The target is TusB from Oceanospirillaceae, a subunit of a bacterial sulfurtransferase complex. The site is a largely helical surface bordered by loops, and the binder is a 112-residue nanobody.

Target sequence: MSNETLHILSKGPGSADLFSKCLMTLNENDHLLLIEDGVYWATKGVAEALDSIPCSVSLLKADLEARGVSNTLGNVVDDNEFVNLTANYKRSISWF

Starting nanobody: EVQLVESGGGLVQAGGSLRLSCVASGILNPNVSSAWYRQPPGNERDWVATIYQDQTRYADSVKGRFTVSRDNAKNTLYLQMNSLEPEDTATYYCWDLYYIIWGQGTLVTVSS

Predicted structure:
Amino acid sequence: MSNETLHILSKGPGSADLFSKCLMTLNENDHLLLIEDGVYWATKGVAEALDSIPCSVSLLKADLEARGVSNTLGNVVDDNEFVNLTANYKRSISWF
Amino acid sequence: EVQLVESGGGLVQAGGSLRLSCVASGILNPNVSSAWYRQPPGNERDWVATIYQDQTRYADSVKGRFTVSRDNAKNTLYLQMNSLEPEDTATYYCWDLYYIIWGQGTLVTVSS
Repeated sequence: MSNETLHILSKGPGSADLFSKCLMTLNENDHLLLIEDGVYWATKGVAEALDSIPCSVSLLKADLEARGVSNTLGNVVDDNEFVNLTANYKRSISWF
Repeated sequence: EVQLVESGGGLVQAGGSLRLSCVASGILNPNVSSAWYRQPPGNERDWVATIYQDQTRYADSVKGRFTVSRDNAKNTLYLQMNSLEPEDTATYYCWDLYYIIWGQGTLVTVSS
């Protein structure tokens, strides 16, 4: 098993169709990183959507803080850890 | 005020089958996922299965035994449950991401 694809999702629950497409593209060797409005997926009422994700989920700390999102179901990563994720996966796909 | 109403739960012997239905009072958007969850007695709600268009995804504990499907003409989501085990005992809920709503739940009891 190797680190295949880093998926970066920047849209929140208002774009549920984008999230649904992203979800079905994810594989167990991938990683989902929520940035910008994407961190709103960790909020009460919608966070259950993350339960079906077959791989690790991370949320960018700066975007959580900027939006006041305090409850996370994933791993919180800072800017340095974000750079490490991009370096450690064979490719990245942005969902915007 | 779209509502989801589950039905088809009941008492079944281990090894048996049940088919759950979830009827929506509004149009289910096929381009947004719908899902089944379950809550075993005294435990947290666990994800079971998700459907998006013709694509499906299942929790490891139910793969090969459960099948999620959808009838768009009837605004109905189904869960076919085969080879039931006592560990499948739970209240089953449907969830729709487009409306961000839960159903009221239907109880499934699997006896040994």

Residues are numbered sequentially along each chain, not by an antibody scheme. All structures and outcomes here are computed, and none comes from an experiment.

One side of the site runs from the target's Ala16 to Leu26, and the other includes its Trp41 and the stretch from Gly45 to Pro54. The nanobody's CDR1 and CDR2 lie mainly against the first side, its framework meets the second, and CDR3 spans both. Each candidate carries one or more replacements and is compared with the parent sequence, meaning the best design up to that point.

What happens when CDR1 is changed from serine 33 to alanine?

Prediction: Affinity rises, and this candidate becomes the parent sequence. The binder's Ser33 hydrogen-bonds to the target's Ser20 through both backbone and side chain, while alanine keeps only the backbone bond. The hydroxyl appears dispensable, perhaps because its bond does not repay the cost of shedding water.

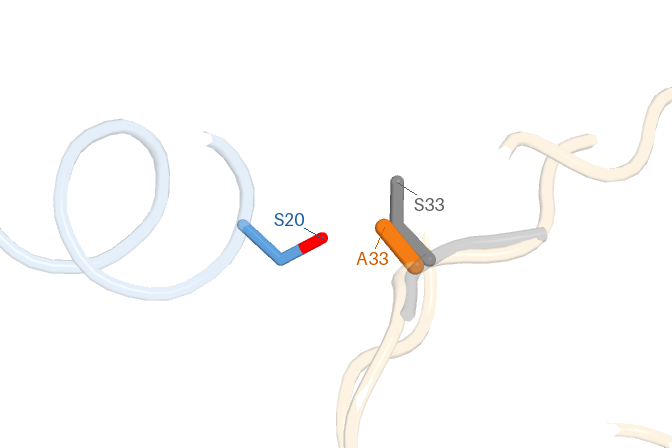
Serine 33 to alanine beside the target's Ser20, with the old side chain gray, the new one orange and target residues blue. Dashes in these pictures mark polar contacts in a single prediction; a bond that most other predictions lack is treated as absent in the text.

What follows from alanine 33 to serine in CDR1, together with arginine 57 to tyrosine in CDR2?

Prediction: Affinity falls sharply, and no reliable complex emerges. In the parent, Arg57 hydrogen-bonds to the backbone of the target's Leu23 and Leu26 and rests against its Pro54. Since serine 33 is compatible with the starting complex, losing arginine is the likelier cause.

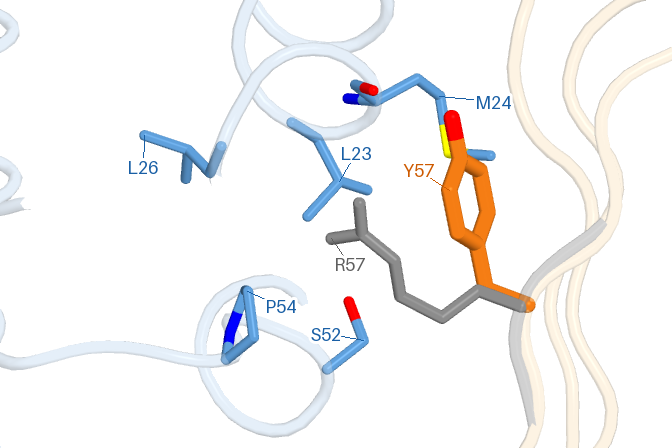
Arginine 57 to tyrosine, overlaid on the parent's pose, with target Leu23, Met24, Leu26, Ser52 and Pro54.

How does a candidate fare with tyrosine 52 to serine in CDR2 and tyrosine 98 to leucine in CDR3?

Prediction: There is a large fall in affinity, and the nanobody's placement becomes uncertain. Its Tyr52 ring covers the target's Ser20, Lys21 and Met24, whereas its Tyr98 only grazes Ala16. Both replacements remove an aromatic ring, and their effects cannot be separated.

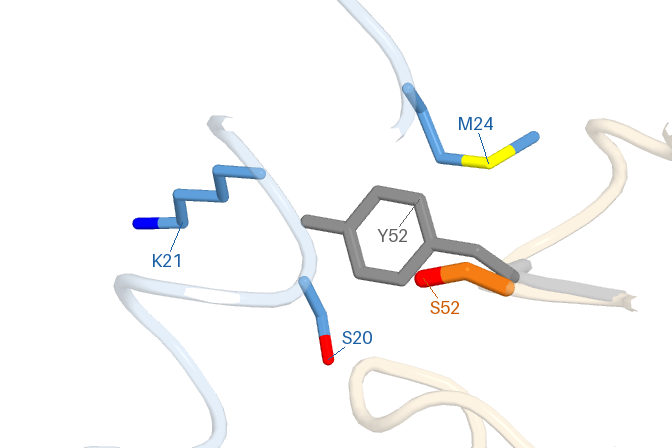
Tyrosine 52 to serine, overlaid on the parent's pose, with target Ser20, Lys21 and Met24.

What comes of arginine 57 to isoleucine in CDR2, with tyrosine 98 to histidine and isoleucine 100 to leucine in CDR3?

Prediction: Affinity drops steeply, with no dependable pose. An isoleucine side chain cannot donate the hydrogen bonds that Arg57 gives the target's backbone. That is a plausible cause, but the candidate also alters Ile100, which lies against the target's Val46, and the peripheral Tyr98.

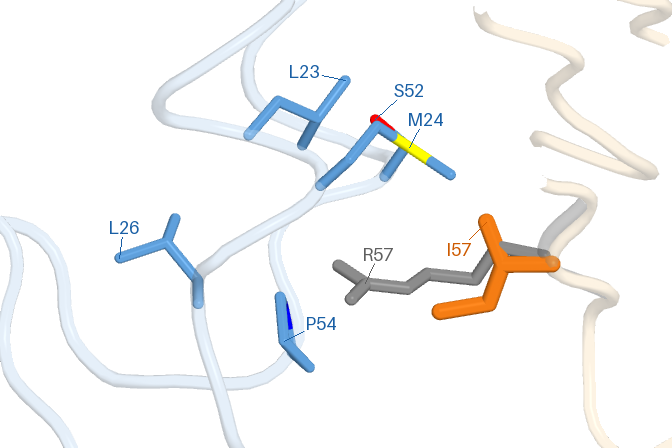
Arginine 57 to isoleucine, overlaid on the parent's pose, with target Leu23, Met24, Leu26, Ser52 and Pro54.

What is the effect of alanine 33 to threonine in CDR1?

Prediction: Affinity falls a long way, and the modelled complex is unreliable. The parent's Ala33 holds the target's Ser20 through a backbone hydrogen bond. Threonine branches right next to the backbone, unlike alanine or serine, and may crowd this close approach.

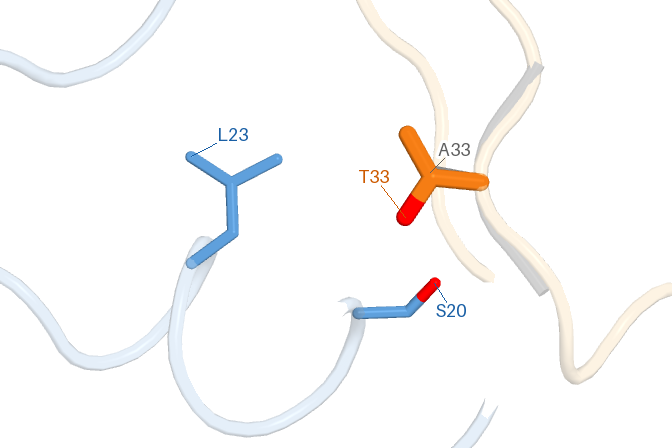
Alanine 33 to threonine, overlaid on the parent's pose, with target Ser20 and Leu23.

How does the design respond to threonine 50 to glycine in CDR2?

Prediction: The fall in affinity is large, and no convincing pose remains. The binder's Thr50 only brushes the target's Leu23, Met24 and Ser52, so contacts alone do not explain this. Glycine may loosen the strand that supports CDR2.

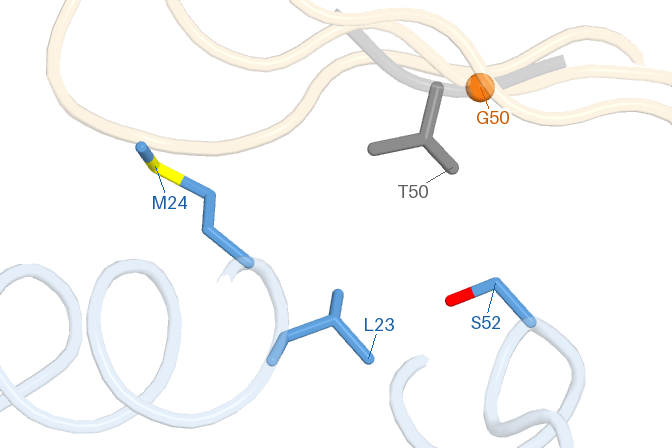
Threonine 50 to glycine, with target Leu23, Met24 and Ser52.

What does arginine 57 to tyrosine in CDR2 do by itself?

Prediction: Affinity plunges, again without a trustworthy complex. This replacement is therefore damaging even without serine 33. Arginine's flexible reach and multiple hydrogen-bond donors probably suit the backbone carbonyls of the target's Leu23 and Leu26 in a way that a rigid ring cannot match.

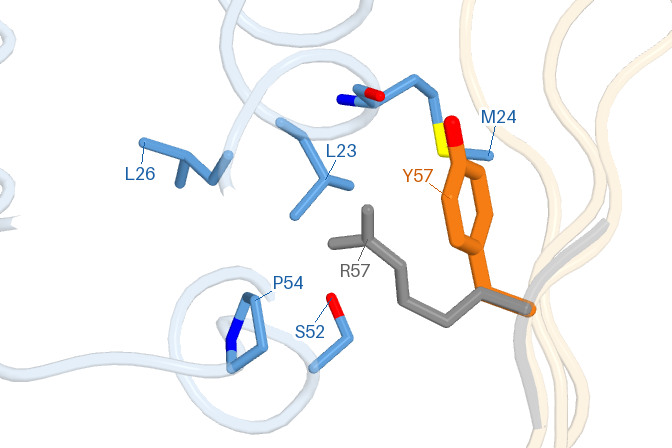
Arginine 57 to tyrosine alone, overlaid on the parent's pose, with target Leu23, Met24, Leu26, Ser52 and Pro54.

What happens when CDR2 receives both isoleucine 51 to threonine and tyrosine 52 to alanine?

Prediction: Affinity rises greatly, and both replacements pass into the new parent sequence. The binder's Thr51 lightly touches the target's Met24, where isoleucine has no steady contact, and its Ala52 keeps Met24 while giving up Ser20 and Lys21. The binder's Gln53 now packs against Lys21 and Met24, and its Tyr37 gains a hydrogen bond to the target's Asp51. The loop may be settling into a better fit, though neither replacement can take the credit alone.

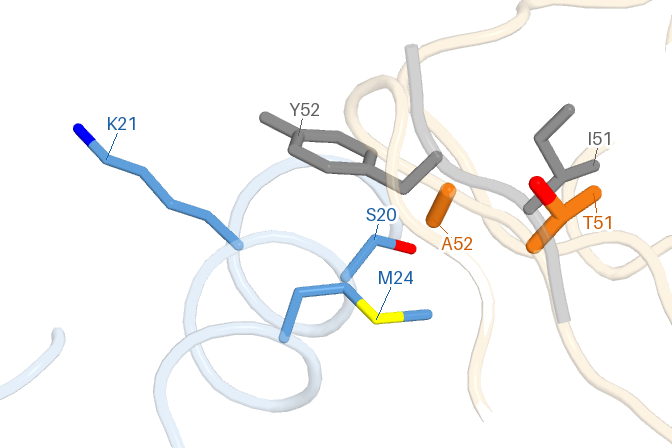
Tyrosine 52 to alanine and isoleucine 51 to threonine, with target Ser20, Lys21 and Met24.

What results from leucine 97 to alanine in CDR3?

Prediction: Affinity falls heavily, and the nanobody has no well-defined position. Its Leu97 sits among the target's Ala16, Phe19, Trp41 and Ala49. Alanine's methyl group is probably too short to fill this hydrophobic pocket.

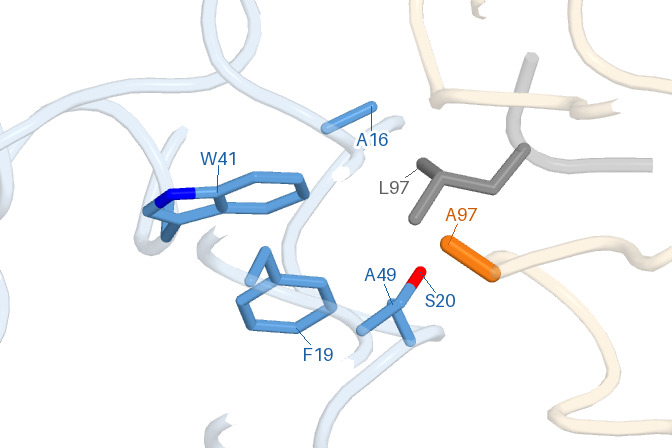
Leucine 97 to alanine, with target Ala16, Phe19, Ser20, Trp41 and Ala49.

How does glutamine 53 to glutamate in CDR2 compare with the parent?

Prediction: Affinity is essentially unchanged, and the parent sequence stays. The binder's Gln53 rests on the target's Lys21 and Met24, while glutamate makes no lasting contact, despite a charge that could pair with lysine. The glutamine's packing thus seems to contribute little.

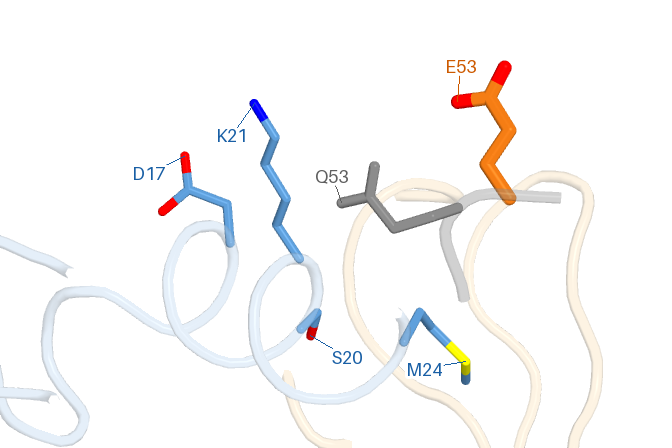
Glutamine 53 to glutamate, with target Asp17, Ser20, Lys21 and Met24.

What follows from alanine 52 to leucine and glutamine 55 to isoleucine in CDR2, plus leucine 97 to tyrosine in CDR3?

Prediction: Affinity falls far, and the nanobody docks differently. Binder positions 52 and 55 both leave the target's Met24, with Leu52 now skimming Pro13, Ala16 and Trp41. Tyr97 abandons the leucine's pocket to lie against the target's Pro13, Tyr40 and Val46 and hydrogen-bond to its Thr43. The ring may be too large for that pocket, but any of the replacements could contribute.

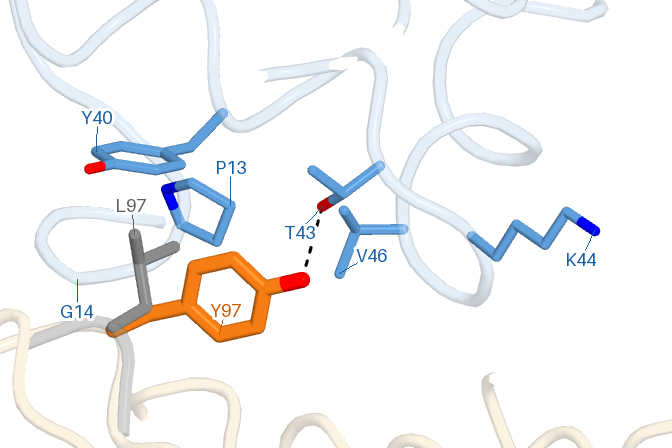
Leucine 97 to tyrosine, with the parent overlaid on the candidate's pose, near target Pro13, Gly14, Tyr40, Thr43, Lys44 and Val46.

What is the effect of valine 32 to histidine in CDR1?

Prediction: A steep fall in affinity follows. Histidine meets the target's Ala16 and Asp17 just as valine does, while the binder's Arg57 gains packing on Met24 and loses a hydrogen bond to the backbone of the target's Ser52. These modest shifts hardly explain so large a loss, although a bigger, more polar ring may fit the spot less well.

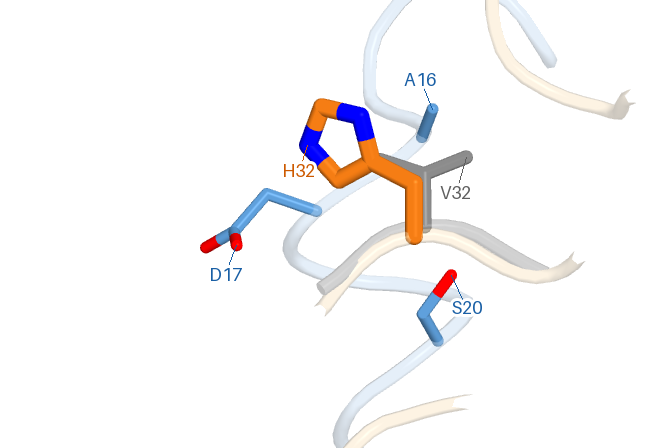
Valine 32 to histidine, with target Ala16, Asp17 and Ser20.

What does alanine 52 to leucine in CDR2 do on its own?

Prediction: Affinity falls, so alanine is retained. Leucine adds the target's Ser20 to the existing Met24 contact, but the binder's Gln53 comes away from Lys21 and Met24, and its Tyr37 stops packing against the target's Glu48. The extra bulk may nudge the surrounding interface out of place.

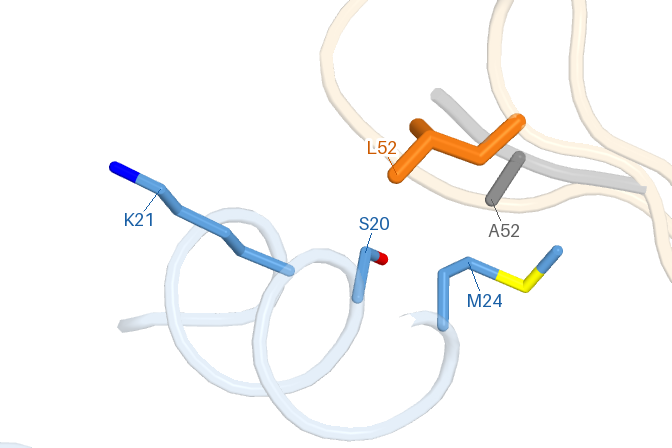
Alanine 52 to leucine, with target Ser20, Lys21 and Met24.

How does a candidate fare with asparagine 31 to valine in CDR1 and leucine 97 to isoleucine in CDR3?

Prediction: Affinity drops markedly, and the docking is uncertain. The binder's Asn31 has only a glancing contact with the target's Ser20, while Leu97 fills the pocket by Phe19 and Trp41. Isoleucine's earlier branch may fit that pocket poorly, but valine 31 could also disturb CDR1.

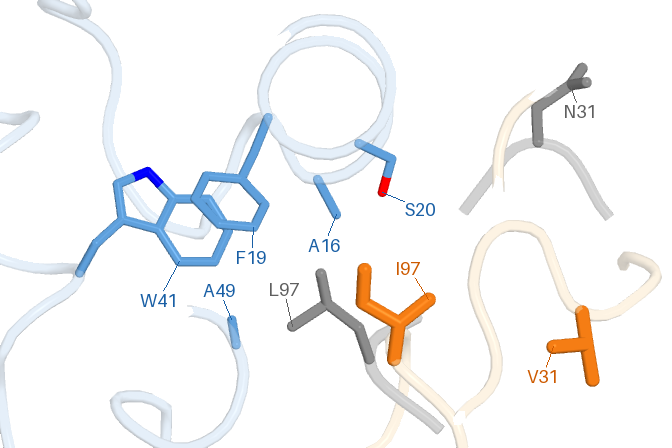
Leucine 97 to isoleucine and asparagine 31 to valine, overlaid on the parent's pose, with target Ala16, Phe19, Ser20, Trp41 and Ala49.

What comes of alanine 33 to leucine in CDR1, alanine 52 to tyrosine in CDR2 and tyrosine 98 to glutamate in CDR3?

Prediction: Affinity holds about level, and the parent sequence is kept. Leu33 preserves the backbone bond to the target's Ser20 and adds packing on Ser20, Met24 and Ala49. The binder's Tyr52 again covers Ser20, Lys21 and Met24, and its Arg57 gains packing and a backbone hydrogen bond at Met24. However, its Gln53 and Gln55 lose their packing, so gains and losses may cancel. Neither residue at position 98 steadily touches the target.

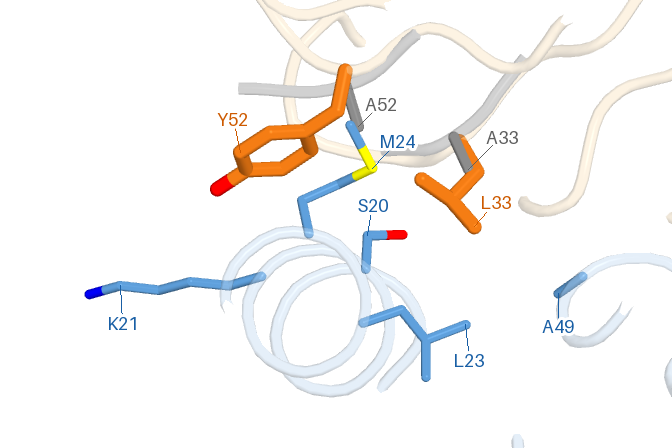
Alanine 33 to leucine and alanine 52 to tyrosine, with target Ser20, Lys21, Leu23, Met24 and Ala49.

How does the design respond to alanine 52 to proline in CDR2?

Prediction: Affinity falls severely, leaving no credible pose. The parent's Ala52 lies against the target's Met24. Proline restricts the backbone and lacks an amide hydrogen, so it probably distorts the loop that also carries Gln55 and Arg57.

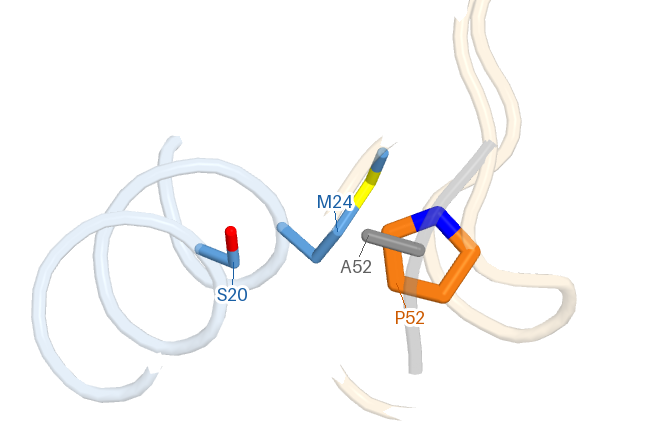
Alanine 52 to proline, overlaid on the parent's pose, with target Ser20 and Met24.

What happens with asparagine 31 to aspartate and alanine 33 to leucine in CDR1, together with glutamine 53 to glycine in CDR2?

Prediction: Affinity rises, and this candidate becomes the parent sequence. Asp31 only grazes the target's Asp17 and Ser20, and Gly53 gives up the glutamine's contacts. Leu33 keeps the backbone bond to Ser20 and packs against Ser20, Met24 and Ala49, perhaps fitting because it branches farther out than threonine. The binder's Gln55 and Arg57 gain hydrogen bonds to the backbone of Met24, and Arg57 also packs against that residue. In exchange, the binder's Ala52 leaves Met24, and Arg57 loses its bond to the target's Ser52. The improvement belongs to the combination, since none of these replacements is tested alone.

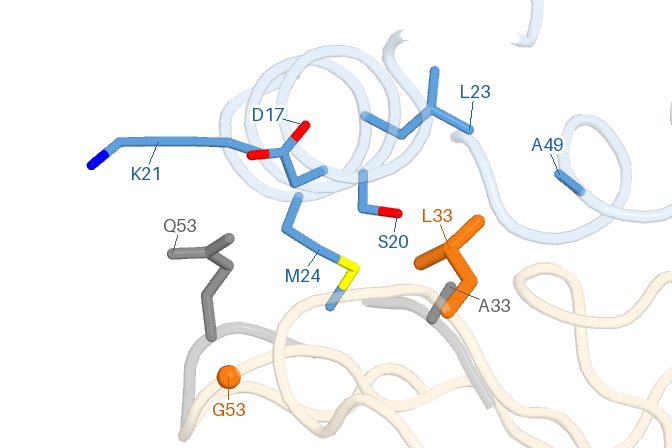
Alanine 33 to leucine and glutamine 53 to glycine, with target Asp17, Ser20, Lys21, Leu23, Met24 and Ala49.

That candidate is the best overall, with a confidently modelled interface and predicted affinity far above the start. It differs from the starting nanobody at Asp31, Leu33, Thr51, Ala52 and Gly53.

Final nanobody: EVQLVESGGGLVQAGGSLRLSCVASGILNPDVLSAWYRQPPGNERDWVATTAGDQTRYADSVKGRFTVSRDNAKNTLYLQMNSLEPEDTATYYCWDLYYIIWGQGTLVTVSS

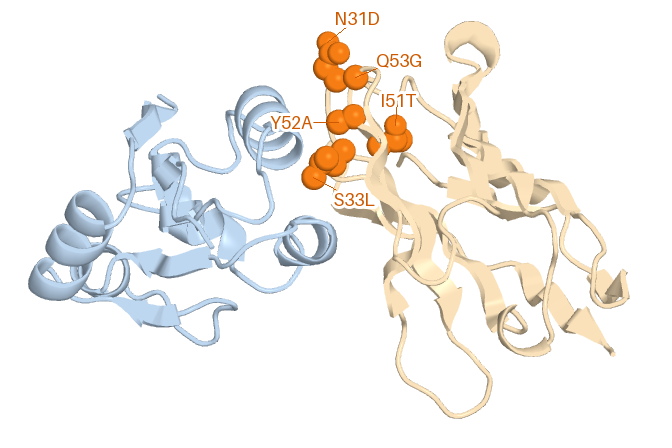
The final complex, with the target pale blue, the binder pale orange and side chains that differ from the start as orange spheres.

Against this target, the predictions favor leucine at binder position 97, beside the target's Phe19 and Trp41, and arginine at 57, donating hydrogen bonds to the backbone of Leu23, Met24 and Leu26. They favor a compact valine at 32 against the target's Ala16 and Asp17. Position 33 keeps a backbone bond to Ser20 and suits alanine or, in the combinations tried, leucine. In CDR2, the favored arrangement keeps Thr50 and pairs Thr51 with a small Ala52, while position 53 appears tolerant.

The binder's Tyr37, Trp47, Trp95, Ile100 and Trp102 supply aromatic and hydrophobic cover from the target's Val46 to its Ser52, with Tyr37 also hydrogen-bonding to Glu48 and Asp51, though none is varied alone. The predictions argue against histidine at 32, threonine at 33, glycine at 50, leucine or proline at 52, tyrosine at 57 and alanine at 97.